The target is a peptidase M23 domain-containing protein from an Acidobacteriota bacterium.

Target sequence: MATTDLVVARHRFPTRRLTVDEGFVNPPPTLTDRITQEAALLGTTWQQVTPERLWSAPFVRPVPQPANSQFGTRSVFNGRPRGAHGGADFPSPAGTPIHAPNAGRVVIARDLYFTGNTVVIDHGLGIFSMLAHLSAMDVREGDRVEADAAIGRVGATGRVTGPHLHWAVRVNGARVDPLSVLALLGNEPSGR

Starting minibinder sequence: EEYFRVTYPKNKPVLVVLTLEDGTSPVVLIDKNGKVEGKSEGYVVKPTKKKKKFKEDKVKVILL

The two are predicted to dock like this:
């Protein structure tokens, strides 16, 4: 065992101001059970730790376009603050093919209220990718995928202002910047 | 600035997740030789020799 002491300094995160359907800011009461159940599903998922590393290839960007909205960006929806952006957004047109960032097992492939058509891949070691707002899902829960496998297409489902891909990474439950994952575990030093 | 103490296995690469007080979590790689690499537009992460009260309970280490 070795020990190292680290210091972390933060940069200021930008703020984005967006207009969305009011039902995503103040959901109708009839959706409370769905929203609660879906949050619990995701929460339970993030706590799982598959003991094996399911990948061996470098992580890849799931779409050809570079990200245009970074992890940590502060969001204000319809004038209301909604906290830090929990992933990276890619300005891909609707219908753009989406590929798995790395190998793993598909643990969620469902229509969720906030994220729309959503695929979650368990890469192992407690590392997960969530790919959101899809127009089509070409995989099912339980499927094993390889790095760069086709998983679906970009859409505008769920809480969006227009077509794009949202990619979020969880590591042992923590929200982690997906662009850092590309920089550290991918082929590209910039992680863009 | 926030200060963390990381204990990790030698001679194998590890991914290290550091949870900040604002709930965000920069990630770094410690390679098999102990070199620390942090690549994030939102954070600077580097080794320190300063004497501080280091957080250990906000560190997660993943053996790769």
């Amino acid at each position: 065992m070795a020990t190292t002491d680290l210091v972390v300094a933060r940069h200021r995160f930008p703020t984005r101001r967006l207009t969305v359907d009011e039902g995503f800011v103040n959901p109708p009461p009839t959706l409370t059970d769905r929203i609660t159940q879906e949050a619990a599903l995701l929460g339970t998922t993030w706590q799982q730790v598959t003991p094996e590393r399911l990948w061996s290839a470098p992580f890849v960007r799931p779409v050809p376009q570079p990200a245009n909205s970074q992890f940590g960006t502060r969001s204000v929806f319809n004038g209301r603050p909604r906290g830090a952006h929990g992933g990276a957004d890619f300005p891909s047109p609707a219908g753009t093919p989406i590929h798995a960032p790395n190998a793993g097992r598909v643990v969620i492939a469902r229509d969720l209220y906030f994220t729309g058509n959503t695929v979650v891949i368990d890469h192992g070691l407690g590392i997960f990718s969530m790919l959101a707002h899809l127009s089509a899902m070409d995989v099912r829960e339980g499927d094993r995928v390889e790095a760069d496998a086709a998983i679906g297409r970009v859409g505008a489902t769920g809480r969006v202002t227009g077509p794009h891909l949202h990619w979020a990474v969880r590591v042992n439950g923590a929200r982690v910047d997906p662009l850092s994952v590309l920089a550290l575990l991918g082929n590209e030093p910039s992680g863009r | 600035e926030e200060y963390f103490r990381v204990t990790y296995p030698k001679n194998k690469p590890v991914l290290v997740v550091l949870t900040l007080e604002d709930g965000t979590s920069p990630v770094v790689l410690i390679d098999k030789n102990g070199k620390v690499e942090g690549k994030s537009e939102g954070y600077v992460v580097k080794p320190t020799k300063k004497k501080k009260k280091f957080k250990e309970d906000k560190v997660k280490v993943i053996l790769l």

All structures and binding effects described here were predicted by a model, and none was measured experimentally.

## Candidate 1

L18M/E37D ranked far lower than the starting design and was dropped. Binder Met18 lay more closely against target Leu6 and Val8, and the shorter Asp37 gained a hydrogen bond to target Ser180. Elsewhere, binder Glu2 lost its salt bridge to target Arg10, and binder Val17 left target Val171. These losses may have outweighed the local gains.

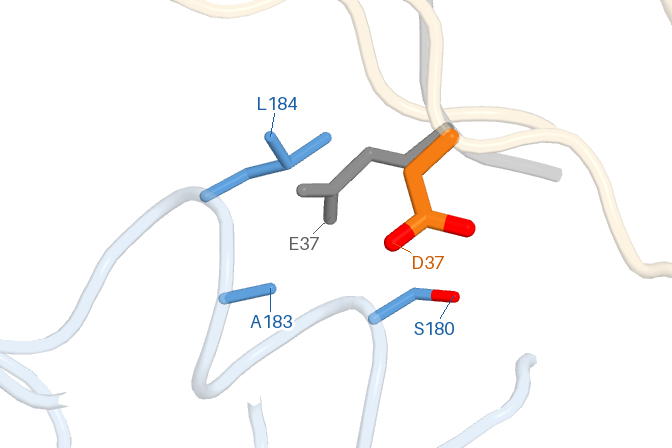
E37D near target Ser180, Ala183 and Leu184, with the old binder overlaid on the new pose (old side chain gray, new orange, target blue). Dashes in these pictures mark polar contacts in a single prediction; the description keeps to bonds found in a majority of the models.

## Candidate 2

Y8E/L20Y was predicted to bind worse and was not kept. In the binder's first strand, Tyr8 had covered target Ala2, Thr3 and Thr4. Glutamate kept the backbone pairing and hydrogen-bonded to Thr4, but offered less nonpolar surface, a possible cost. Binder Tyr20 met target Val8 and Arg10 as leucine had.

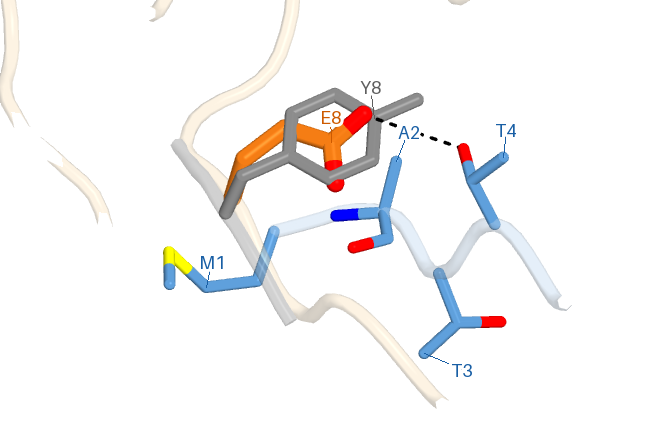
Y8E beside target Met1, Ala2, Thr3 and Thr4.

## Candidate 3

The model judged E2K/Y3H less likely to bind, so it was discarded. Binder Lys2 kept its backbone bond to target Val8, but the charge reversal removed the salt bridge to target Arg10. Binder His3 still touched target Val7, while binder Leu20 lost Val8 and Arg10. The loosening around Arg10 may have contributed.

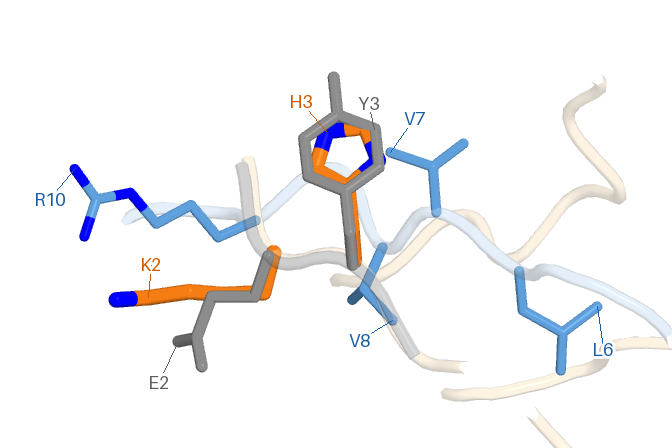
E2K/Y3H with target Leu6, Val7, Val8 and Arg10.

## Candidate 4

Y3L/L29E was expected to reduce affinity and was set aside. Binder Leu3 preserved the contact with target Val7. In the binder's third strand, Leu29 had rested against Leu184 of a target helix, which glutamate only grazed. A charged side chain probably suited this hydrophobic spot poorly, though its effect was not isolated.

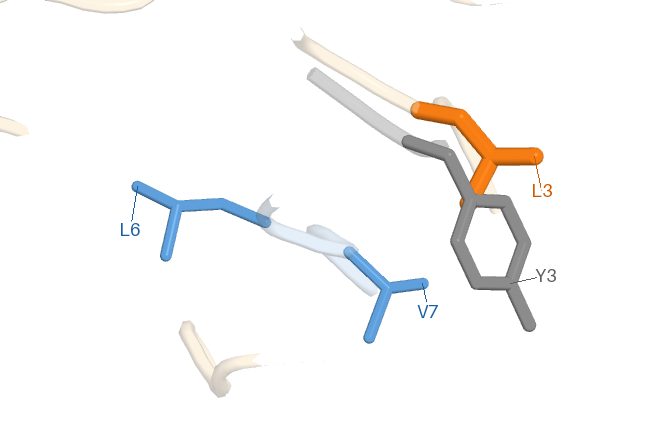
Y3L next to target Leu6 and Val7.

## Candidate 5

T7E/I62M ranked far lower, leaving the starting design in place. Binder Glu7 largely lost threonine's contact with target Met1. In the last strand, binder Met62 retained target Leu125 and Val171 but lost Asn172, and the salt bridge from binder Glu2 also disappeared. These scattered changes did not clearly explain so large a drop.

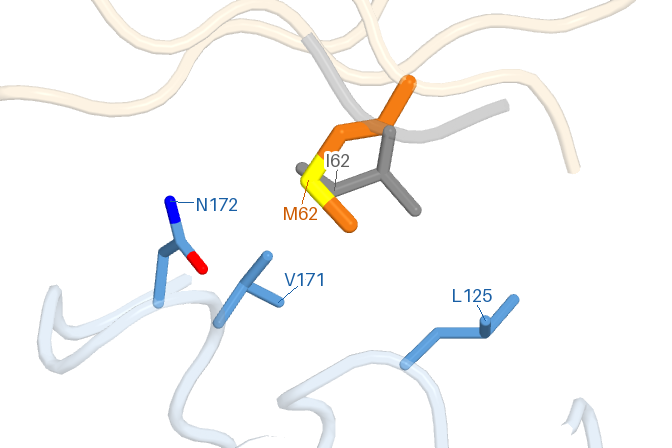
I62M among target Leu125, Val171 and Asn172.

## Candidate 6

S25K/K46R was predicted to be harmful and was rejected. Binder Ser25 had skimmed target Phe71 and Ala174 through Val176, whereas lysine brushed only Ala174. Binder Arg46 paired with target Val7 just as lysine had. A positive charge near target Arg175 may have been unfavorable, but the contacts offered no firm explanation.

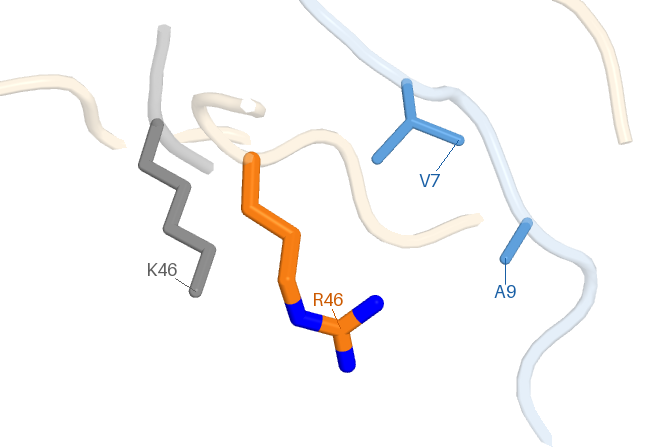
K46R alongside target Val7 and Ala9.

## Candidate 7

T7K/V44T was predicted to bind better and became the best design so far. In the binder's fifth strand, Thr44 kept valine's backbone bond to target Ala9 and added a hydrogen bond to target His11. Threonine is branched like valine but carries a hydroxyl, which plausibly suited this polar neighbor. Binder Lys7 had little contact with target Met1, and binder Glu41 lost its salt bridge to target Arg192. Neither mutation was tested alone.

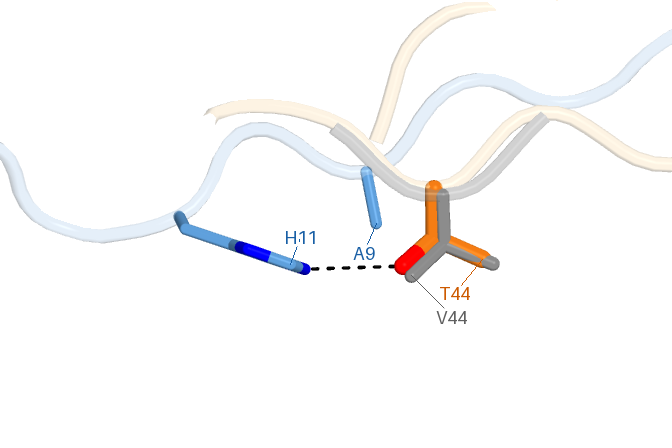
V44T with target Ala9 and His11.

## Candidate 8

Adding V27I/G38S was expected to enhance affinity, and both mutations were carried forward into the new best design so far. Binder Val27 had touched only target Val176, while isoleucine also reached Ser180, Val181 and Leu184 on the helix. Its extra carbon probably filled this largely hydrophobic patch better. Binder Ser38 made faint contact with Leu184, where glycine had made no steady contact, and may have shared in the gain.

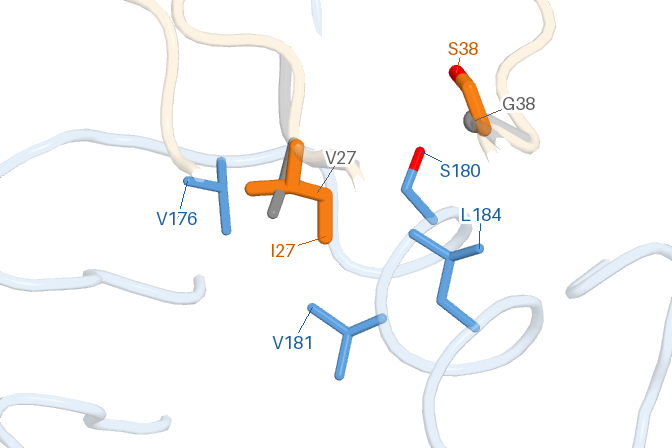
V27I/G38S against target Val176, Ser180, Val181 and Leu184.

## Candidate 9

S25N/E41P ranked about level with candidate 8, which remained the best design so far. Binder Asn25 settled against target Ala174. In another binder loop, Pro41 lost the backbone hydrogen bond that glutamate had made to target His11. New hydrogen bonds from binder Tyr8 and Ser40 may have compensated.

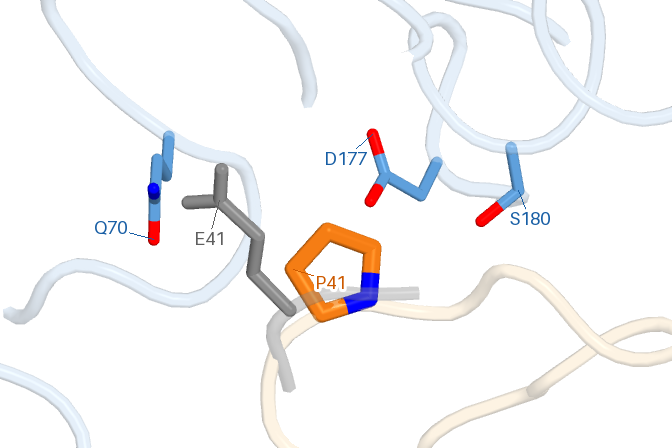
E41P near target Gln70, Asp177 and Ser180.

## Candidate 10

P26L/E41P was predicted to be harmless but no help, and was not adopted. Leucine at binder loop position 26 stayed at the fringe of target Val8, like the proline before it. Binder Pro41 again gave up the bond to target His11, suggesting that this bond was dispensable.

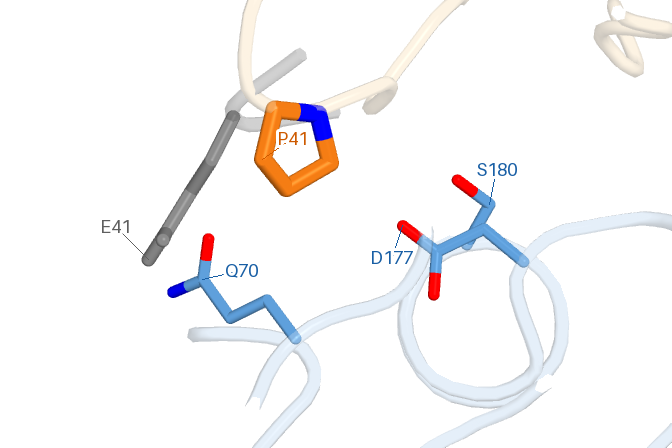
E41P with target Gln70, Asp177 and Ser180.

## Candidate 11

With T24I/E41P, predicted binding was essentially unchanged, and candidate 8 stayed. Binder Ile24 leaned on target Phe71, which threonine had only brushed in candidate 8, and binder Pro41 again lacked the bond to target His11. A nonpolar side chain suited the aromatic ring chemically, yet brought no net gain.

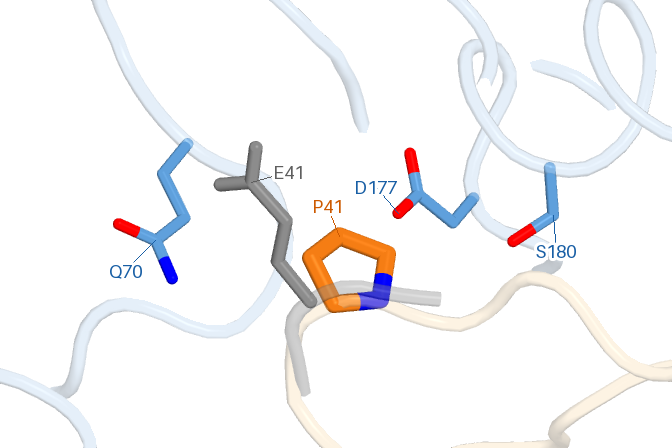
E41P beside target Gln70, Asp177 and Ser180.

## Candidate 12

E2R/L63F was about as likely to bind, by the model, and was not retained. Binder Arg2 kept the backbone pairing with target Val8 and added side-chain contact there. Glu2 already lacked its salt bridge in candidate 8, which may explain why reversing the charge was tolerated here. Binder Phe63, like leucine, hardly reached target Leu125.

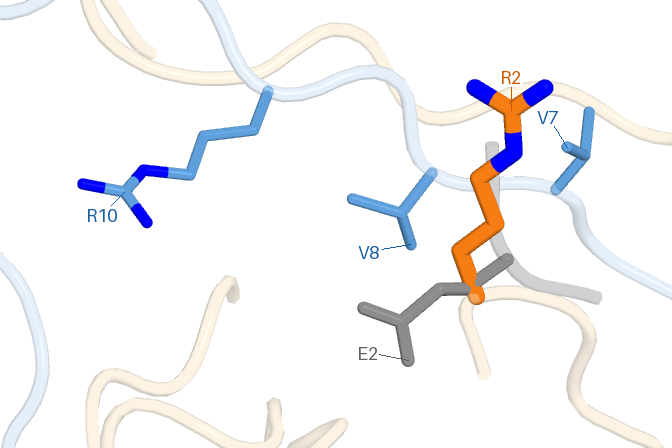
E2R next to target Val7, Val8 and Arg10.

## Candidate 13

R5A/T24L left the ranking about the same and was passed over. Binder Ala5 surrendered arginine's salt bridge to target Asp5 and its contact with target Thr3. Binder Leu24 spread across target Phe71, Ala84 and Arg175. Gain and loss may have cancelled, or both may have mattered little.

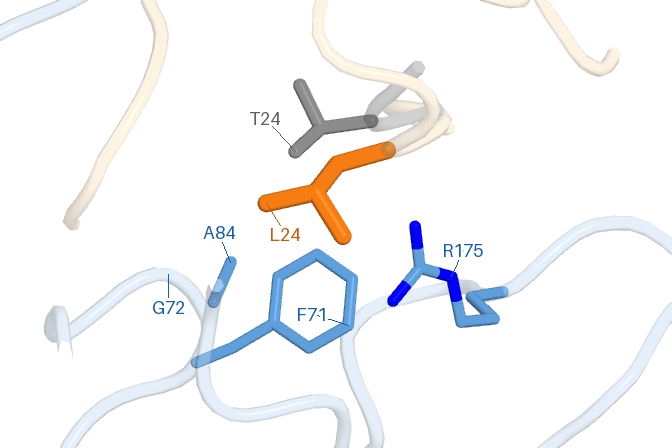
T24L among target Phe71, Gly72, Ala84 and Arg175.

## Candidate 14

V28L/L29P was predicted to bind worse than candidate 8 and was dropped. Binder Leu28 remained marginal to target Leu6, and Pro29 still touched target Leu184. However, binder Lys39 lost its side-chain contacts with target Ala183 and Leu184. Proline lacks a backbone NH and may have distorted the third strand, loosening the fit to the helix.

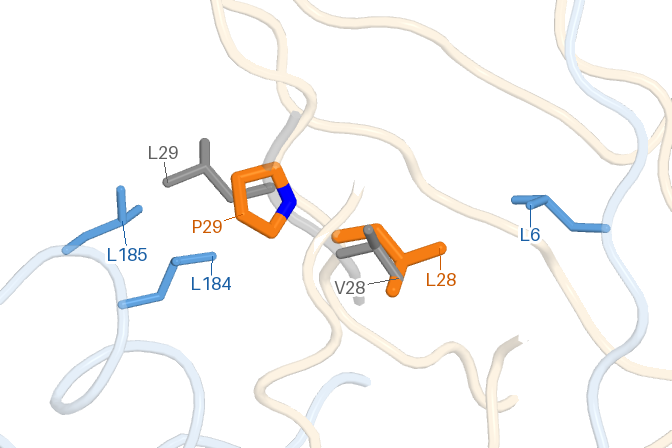
V28L/L29P with target Leu6, Leu184 and Leu185.

## Candidate 15

I30H/V45I ranked lower and was discarded. Binder His30 was as peripheral to target Thr4 as isoleucine had been, and binder Ile45 met target Leu6 and Val8 as valine had. Binder Tyr8 lost Thr4 and binder Val36 lost Leu6, perhaps through crowding, although the cause remained unclear.

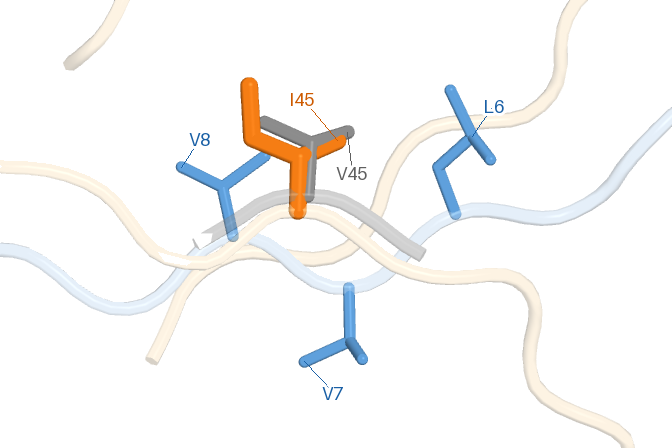
V45I against target Leu6, Val7 and Val8.

## Candidate 16

E1L/K46V made no appreciable difference to predicted affinity and was not kept. At the binder's N-terminus, Leu1 added target Ala9 to the existing contact with target Val7. Binder Val46 kept its backbone bond to Val7 but lost the side-chain contact, possibly an even trade.

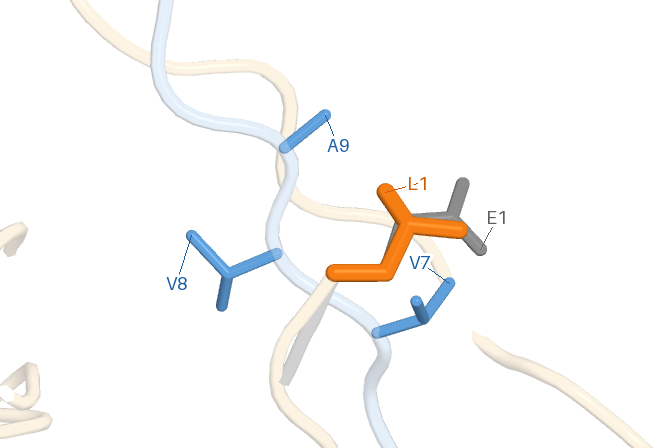
E1L alongside target Val7, Val8 and Ala9.

## Final design

Candidate 8, carrying T7K/V27I/G38S/V44T, was the best overall. It ranked far higher than the starting design, and its interface was predicted with confidence.

Final sequence: EEYFRVKYPKNKPVLVVLTLEDGTSPIVLIDKNGKVESKSEGYTVKPTKKKKKFKEDKVKVILL

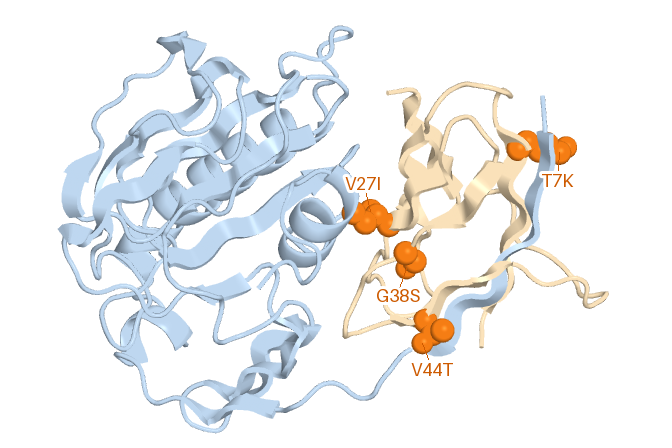
The final complex, with the target pale blue, the binder pale orange and side chains that differ from the start as orange spheres.

## What the predictions favor

The predictions favored a binder that held the target's N-terminal strand from both sides. Binder Glu2, Phe4, Val6 and Tyr8 paired through their backbones with target Val8, Leu6, Thr4 and Ala2, while binder Gly42, Thr44, Lys46 and Thr48 paired with target His11, Ala9, Val7 and Asp5. Nonpolar or aromatic side chains at binder positions 4, 6, 20, 43 and 45 covered target Leu6 and Val8. A small, branched, polar residue at binder position 44 appeared to suit target His11.

A second patch, around target Val176, Val181 and Leu184, appeared to favor aliphatic side chains, namely binder Ile27 and Leu29. Binder Ile62 added contact with target Leu125 and Asn172.

Mutations were always tested in pairs, so the cautions are tentative. The predictions argued against glutamate or proline at binder position 29, against replacing binder Tyr3 or Tyr8, and most strongly against L18M/E37D and T7E/I62M. Binder positions 1, 24, 26, 41 and 63 tolerated change, but extra nonpolar contact at positions 1 and 24 brought no net predicted benefit.